Q: The target is the nascent polypeptide-associated complex protein from a Nitrososphaerota archaeon.

Target sequence: MKMFRMNRDMRRMLEKMGVKIEELQNVKEVIIRTDKEEYIIKKPAVNLVKMQGTLSFEIIGGEFTKNPLEREEVPIEIKEDDVLLVAKETGVSKDEAEKVLRETNGDIALAILKIQERKSNNP

Starting minibinder: SSEELEELLEELEIFREQMRFQLRLFKRALIIKLKNGKITKEEAVEYLETFKRLQEEQEREVEEELEEEFEEAFQ

The two are predicted to dock like this:
């Protein structure tokens, strides 16, 4: 990929204002990994920016691929008391209360709200 | 070839994004200098106009270079 260099006078003006840009040459790929996914960008244009003591990167273009990371999902421990509370507050079965509680990662208040929203939509 | 044309258009798009990025950084730096009292409003306007003029000159040069490559690739 052809990368056009910044005009020298423009670079000088940026540096006078406290901005340094380094145009990284021949970048083969950028990999960004989260706890669930990785993003792969091949042959991007990449700029390293130093401004006011902060370092940052700008990534432009390239061929993008998103891959899930294989991770063992840890089952969320759902307490029986919480299931009973959700069921009691919403009038649904224990099975439904447990399902919704799992969907909200154990958040009782959000589970109750979600069930009430479903009833309000009357599907 | 069609593939060569697509590559030239992508290069132009990337170049234009780089120009927009550089201008955003320059504007942000000017605002910070203004707020810190390091430059006057009149100086900031002059710097911005000069920076934009330089960008227009480089943009014109790059577009001409890519246009020549496009004509060679198409014929």
């Amino acid at each position: 990929m052809k990368m056009f260099r910044m005009n020298r006078d423009m670079r000088r003006m940026l540096e006078k204002m406290g901005v340094k840009i380094e145009e990284l040459q021949n970048v083969k790929e950028v990999i960004i990994r989260t706890d669930k996914e990785e993003y792969i960008i091949k042959k991007p244009a990449v700029n390293l920016v130093k401004m006011q003591g902060t370092l940052s990167f700008e990534i432009i273009g390239g061929e993008f691929t998103k891959n899930p990371l294989e991770r063992e999902e840890v089952p969320i421990e759902i307490k029986e008391d919480d299931v009973l509370l959700v069921a009691k507050e919403t009038g649904v079965s224990k099975d439904e209360a447990e399902k919704v509680l799992r969907e909200t990662n154990g958040d009782i208040a959000l589970a109750i709200l979600k069930i009430q929203e479903r009833k309000s939509n009357n599907p | 070839s069609s593939e060569e044309l697509e590559e030239l258009l992508e290069e132009l798009e990337i170049f234009r994004e780089q120009m927009r990025f550089q201008l955003r950084l320059f504007k942000r730096a000017l605002i910070i200098k203004l707020k810190n009292g390091k430059i006057t409003k009149e100086e900031a306007v002059e710097y911005l106009e000069t920076f934009k003029r330089l960008q227009e000159e480089q943009e014109r040069e790059v577009e001409e270079e890519l246009e020549e490559e496009f004509e060679e690739a198409f014929q």

A: Every structure and outcome here comes from a computed model of the interface, not from measurement.

Q: Are the binder replacements F21L and T50E bad news for binding?

A: No, good news: predicted binding rises. In the binder's first helix, Phe21 lies against target Val49 and Glu58, while the smaller Leu21 meets target Asn47 and Glu58, perhaps fitting these strands better. In the second helix, Glu50 keeps threonine's contact with target Met13. Neither replacement earns the credit alone, and both carry forward in the incumbent, the best design so far.

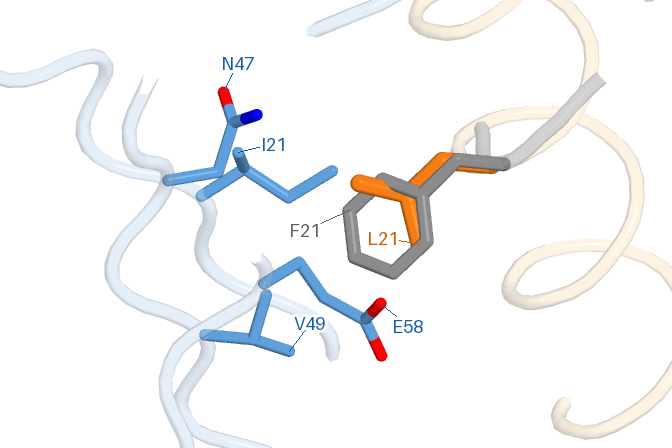
F21L beside target Ile21, Asn47, Val49 and Glu58, with the old side chain gray, the new one orange and target residues blue. Dashes in these pictures mark polar contacts in a single prediction; the text goes by what most predictions agree on, which may be fewer bonds.

Q: With E17D and R28Y, is binding tightened or loosened?

A: Loosened, by the look of the prediction, so the incumbent stays. Binder Asp17 still reaches target Ile60, but Tyr28 only grazes target Met51, where Arg28 rests. A flexible arginine may follow that surface better than a rigid ring. Binder Gln58 also loses its hydrogen bond to the backbone of target Asn7.

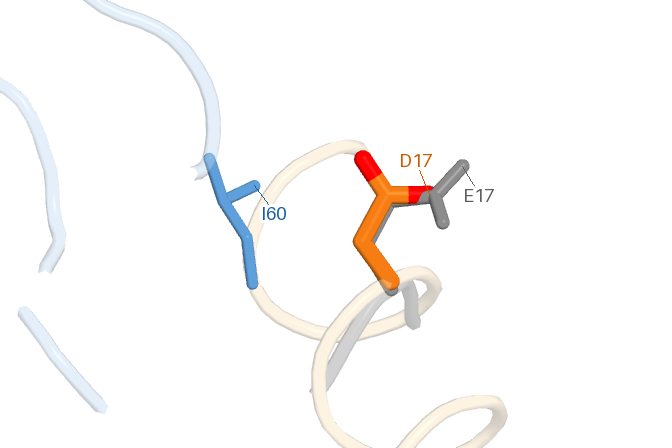
E17D beside target Ile60.

Q: Would a design with L21R and A29S bind more weakly than the incumbent, or more strongly?

A: Far more weakly, the model suggests. Binder Ser29 keeps alanine's contact with target Met17, but Arg21 meets target Ile60 in place of Asn47 and Glu58. It forms no salt bridge with that glutamate, so its charge may go uncompensated.

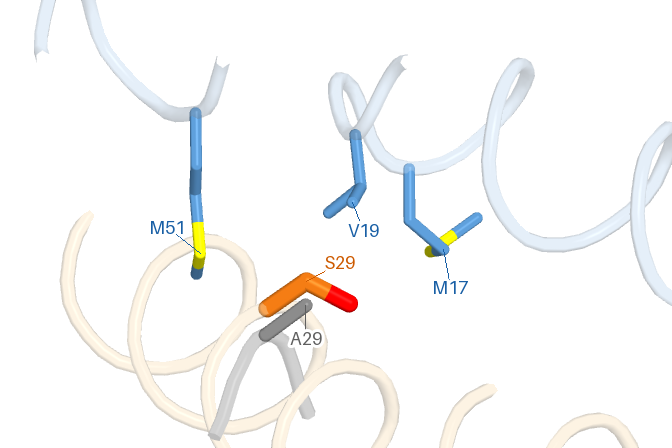
A29S among target Met17, Val19 and Met51.

Q: Could Q18S, F26W and A29I give the binder a tighter hold?

A: No, a much looser predicted hold. Binder Ser18 only brushes target Ile60, which glutamine leans on. Trp26 keeps phenylalanine's target partners, Met13, Leu14 and Met17, while Ile29 adds target Val19 and binder Leu25 loses it. The extra bulk may disturb neighbouring packing.

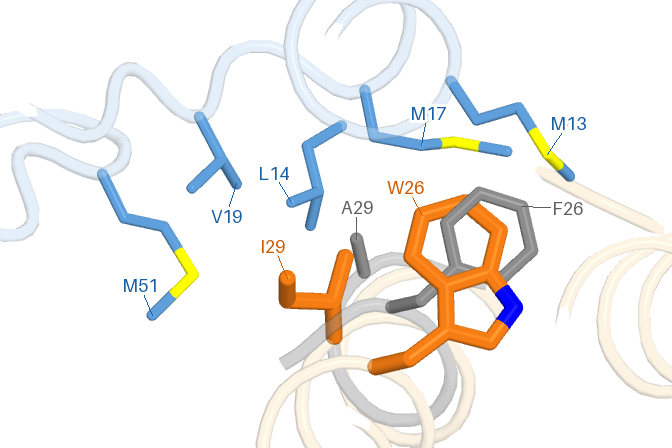
F26W and A29I with target Met13, Leu14, Met17, Val19 and Met51.

Q: Suppose A29I and L66Y are introduced. What happens to binding?

A: It is expected to weaken sharply. Binder residue 29 shifts from target Met17 to Val19 and Met51, which lose their respective contacts with binder Leu25 and Arg28, so isoleucine may be displacing its neighbours. Binder Tyr66 trades leucine's packing against target Phe4 for a hydrogen bond to target Lys2.

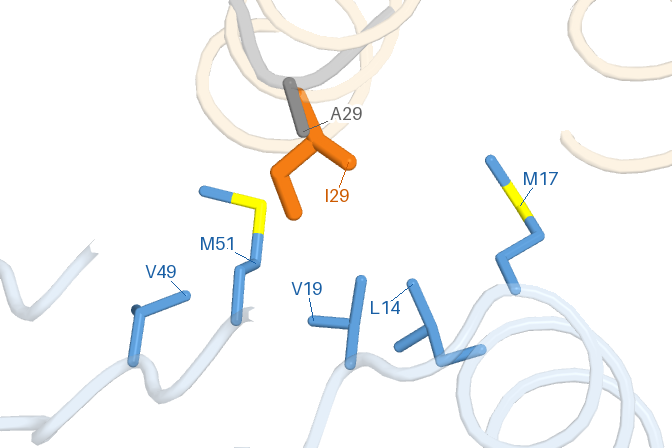
A29I, with the old binder laid onto the new pose, near target Leu14, Met17, Val19, Val49 and Met51.

Q: Is a design with I14Y, F51Y and E69Q an improvement or a regression?

A: A predicted regression. Binder residue 14 leaves target Met1 for Ala45 and a hydrogen bond to Glu23, while binder Tyr51 keeps phenylalanine's partners. Neutral Gln69 meets target Met3, and the salt bridges from binder positions 65 and 69 to target Lys2 vanish, which may outweigh the new bond.

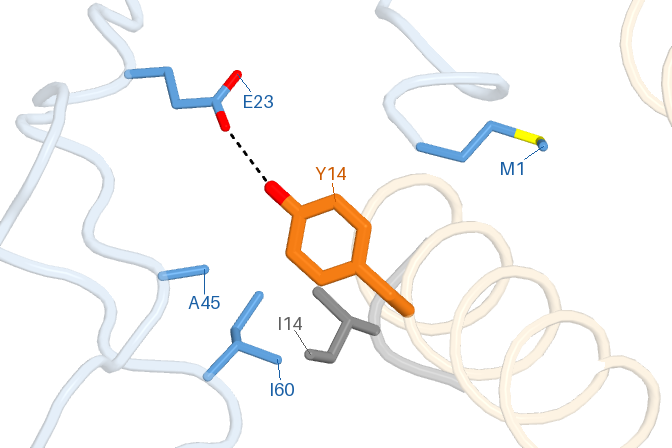
I14Y with target Met1, Glu23, Ala45 and Ile60.

Q: Are Q18S and A29G bad news for binding?

A: Yes, modelled binding suffers. Both replacements shrink the binder's surface: Ser18 now only skims target Ile60, and Gly29 hardly reaches target Met17. Binder Glu65 also loses its salt bridge to target Lys2. Thinner packing could explain the result, though neither replacement is isolated.

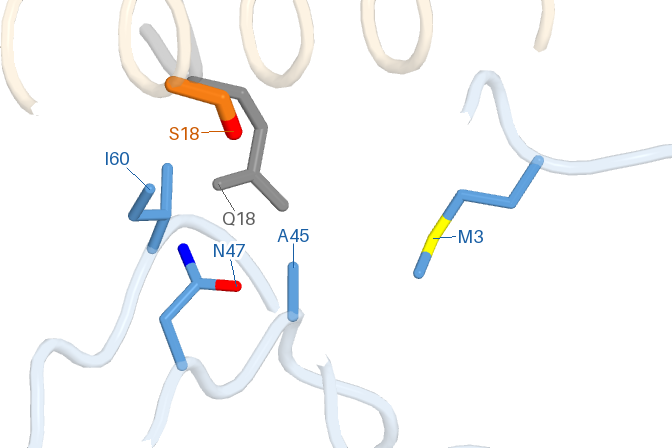
Q18S near target Met3, Ala45, Asn47 and Ile60.

Q: With R28P, F51Y and L66P, does binding tighten or loosen?

A: It loosens greatly in the prediction, which finds no reliable placement for the binder. In the incumbent, Arg28 covers target Met51, Phe51 meets the target helix and Leu66 touches target Phe4. Proline lacks the backbone hydrogen that helices rely on, so putting one in each helix probably damages the fold.

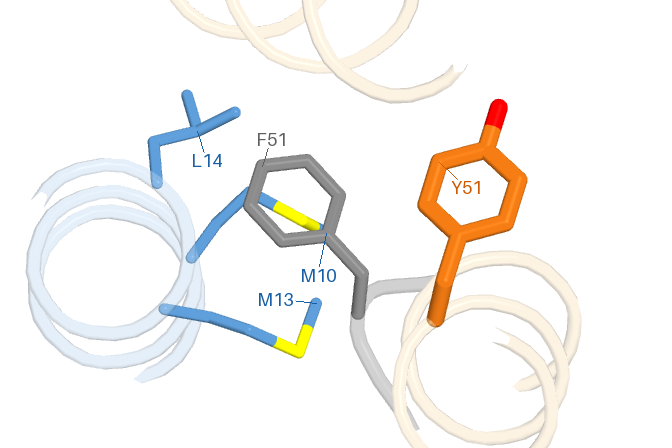
F51Y with target Met10, Met13 and Leu14.

Q: Would L21K with I32L bind more weakly or more strongly than the incumbent?

A: Much more weakly, by prediction. Binder Lys21 loses target Asn47 and scarcely meets target Glu58, while Leu32 only grazes target Gln52, where isoleucine sits. As with arginine, a positive charge at position 21 seems a poor substitute for leucine's packing, despite the nearby acid.

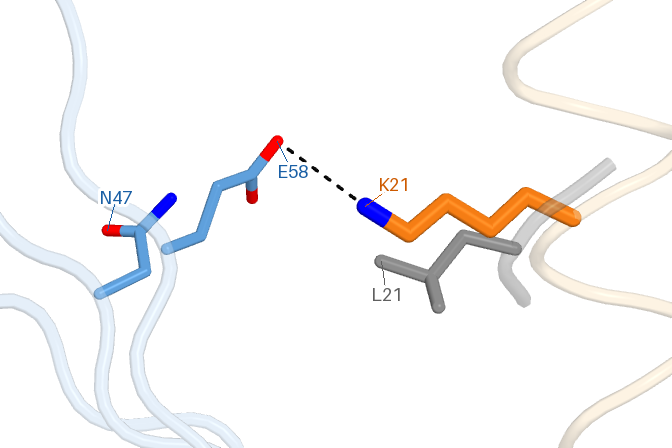
L21K beside target Asn47 and Glu58.

Q: Could A29Y and E65Q tighten the binder's hold?

A: No, the computed hold is far looser, with no trustworthy bound arrangement. Binder Ala29 sits against target Met17, where a tyrosine ring may not fit. Gln65 also removes the charge that pairs binder Glu65 with target Lys2.

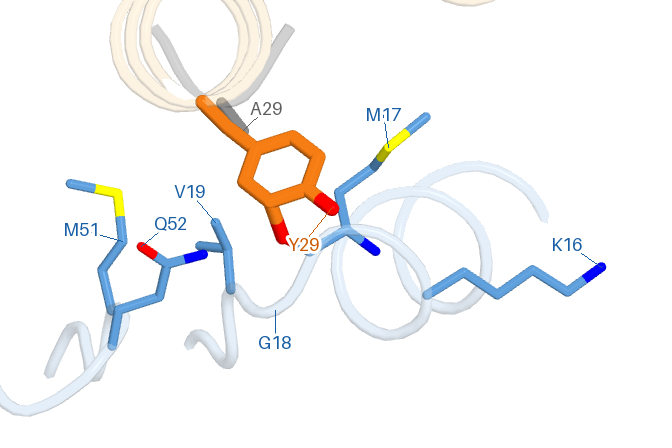
A29Y among target Lys16, Met17, Gly18, Val19, Met51 and Gln52.

Q: Suppose the binder takes A29I, F51I and E65L. How does binding respond?

A: It probably weakens, according to the model. Binder Ile29 reaches beyond target Met17 to Val19, Met51 and Gln52, but binder Ile51 keeps only target Met10, losing Met13 and Leu14. Binder Leu65 trades the salt bridge with target Lys2 for contact with Phe4. The added nonpolar contacts apparently cannot repay these losses.

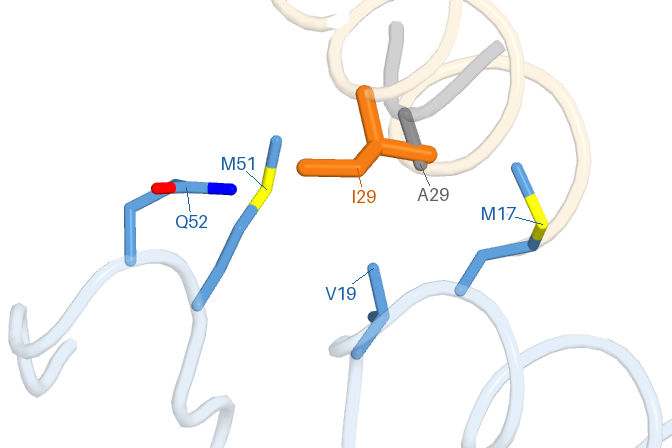
A29I with target Met17, Val19, Met51 and Gln52.

Q: Do F15I, R24Y and Y47P make an improvement or a regression?

A: A large regression in predicted binding. Binder Ile15 still touches target Phe4, but Tyr24 loses arginine's salt bridge to target Glu58 and finds no stable partner. Binder Pro47 gives up most of tyrosine's contact with target Met13 and Met17, and may distort the second helix.

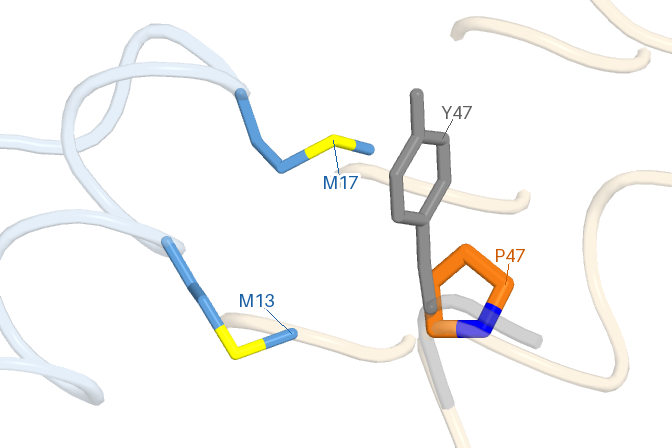
Y47P beside target Met13 and Met17.

Q: Are F15L, Q22D and E65Q bad news?

A: Yes, predicted binding suffers. Binder Leu15 stays on target Phe4. Where binder Gln22 touches target Met6, Asp22 puts a negative charge near target Glu58, probably causing repulsion. Binder Gln65 rests against target Met3 and Phe4 but loses the salt bridge to Lys2.

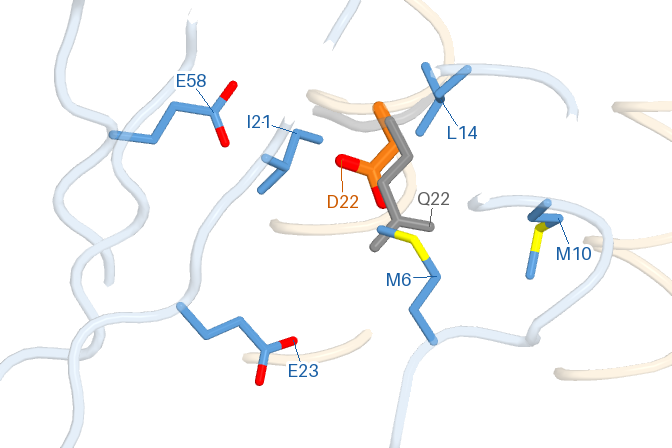
Q22D among target Met6, Met10, Leu14, Ile21, Glu23 and Glu58.

Q: With L30W, Q58L and V62Y, is binding tightened or loosened?

A: Greatly loosened, by the look of the model. Binder Trp30 stays against target Met17. Binder Leu58 keeps target Met10, but its nonpolar side chain cannot make glutamine's hydrogen bonds to the backbone of target Arg5 and Asn7. Binder Tyr62 gives up valine's contact with target Phe4 and finds no lasting substitute, and binder Leu66 slips off Phe4 too. Together these losses probably release the target's N-terminal loop from the second helix.

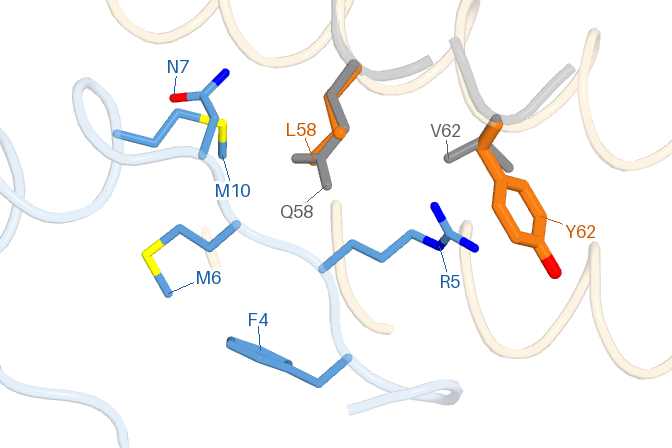
Q58L and V62Y with target Phe4, Arg5, Met6, Asn7 and Met10.

Q: Would a design with Q22Y, A29G and Y47E bind more weakly or more strongly than the incumbent?

A: More strongly, the prediction suggests, and this design becomes the incumbent. Binder Tyr22 keeps target Met6, adds Ile21 and hydrogen-bonds to Asn47, its ring and hydroxyl seemingly suiting this partly polar site. Binder Glu47 gives up target Met13, keeps Met17 and forms a salt bridge with Lys16, whose backbone also gains a hydrogen bond from binder Lys33. Binder Gly29 makes little contact and also appears in a losing design, so it may simply be tolerated.

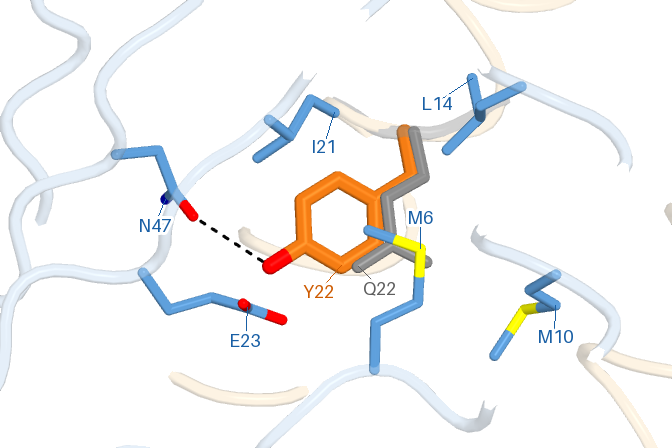
Q22Y among target Met6, Met10, Leu14, Ile21, Glu23 and Asn47.

Q: Could G29W, E47F and Q55I give a tighter hold?

A: No, the predicted hold is far looser, and the model cannot place the binder with confidence. Only the old contacts offer clues. Tryptophan may overfill the space that binder Gly29 leaves near target Met17 and Met51. Binder Phe47 cannot form the salt bridge with target Lys16, and Ile55 replaces a glutamine that lies against target Met10.

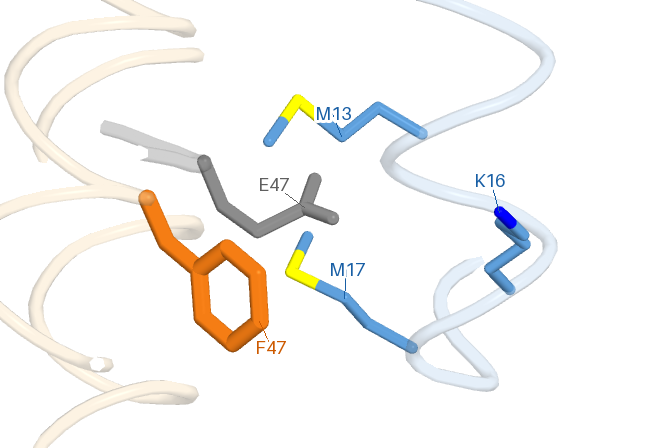
E47F beside target Met13, Lys16 and Met17.

Q: Which design is best overall?

A: The one carrying F21L, Q22Y, A29G, Y47E and T50E. It is predicted to bind better than the starting design, and its interface is modelled with confidence.

Final sequence: SSEELEELLEELEIFREQMRLYLRLFKRGLIIKLKNGKITKEEAVEELEEFKRLQEEQEREVEEELEEEFEEAFQ

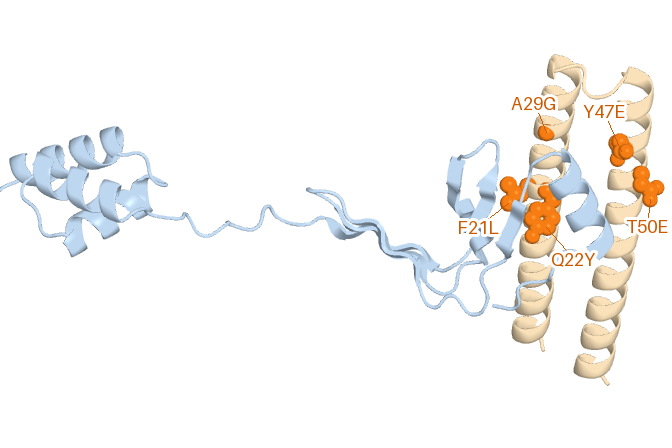
The whole final complex, with the target pale blue, the binder pale orange and the side chains that differ from the start as orange spheres.

Q: What does this target want from a binder?

A: The predictions favor nonpolar cover for its methionine-rich helix, with binder Phe26, Leu30, Phe51 and Leu54 spread over target Met10, Met13, Leu14 and Met17. Along the target's strands they favor leucines at binder positions 21 and 25, and a tyrosine at 22 that both packs and hydrogen-bonds. Binder Phe15 and Val62 rest against target Phe4.

Polar anchors complete the favored interface: binder Gln58 bonds to the backbone of target Arg5 and Asn7, while binder Glu47 and Glu65 pair with target Lys16 and Lys2, respectively.

The predictions disfavor bulky side chains at binder position 29, where the best designs have alanine or glycine. They also disfavor positive charge at 21, aspartate at 22, serine at 18, removal of the polar anchors and proline in either helix. Every design changes several residues at once, so each single-position preference remains an inference.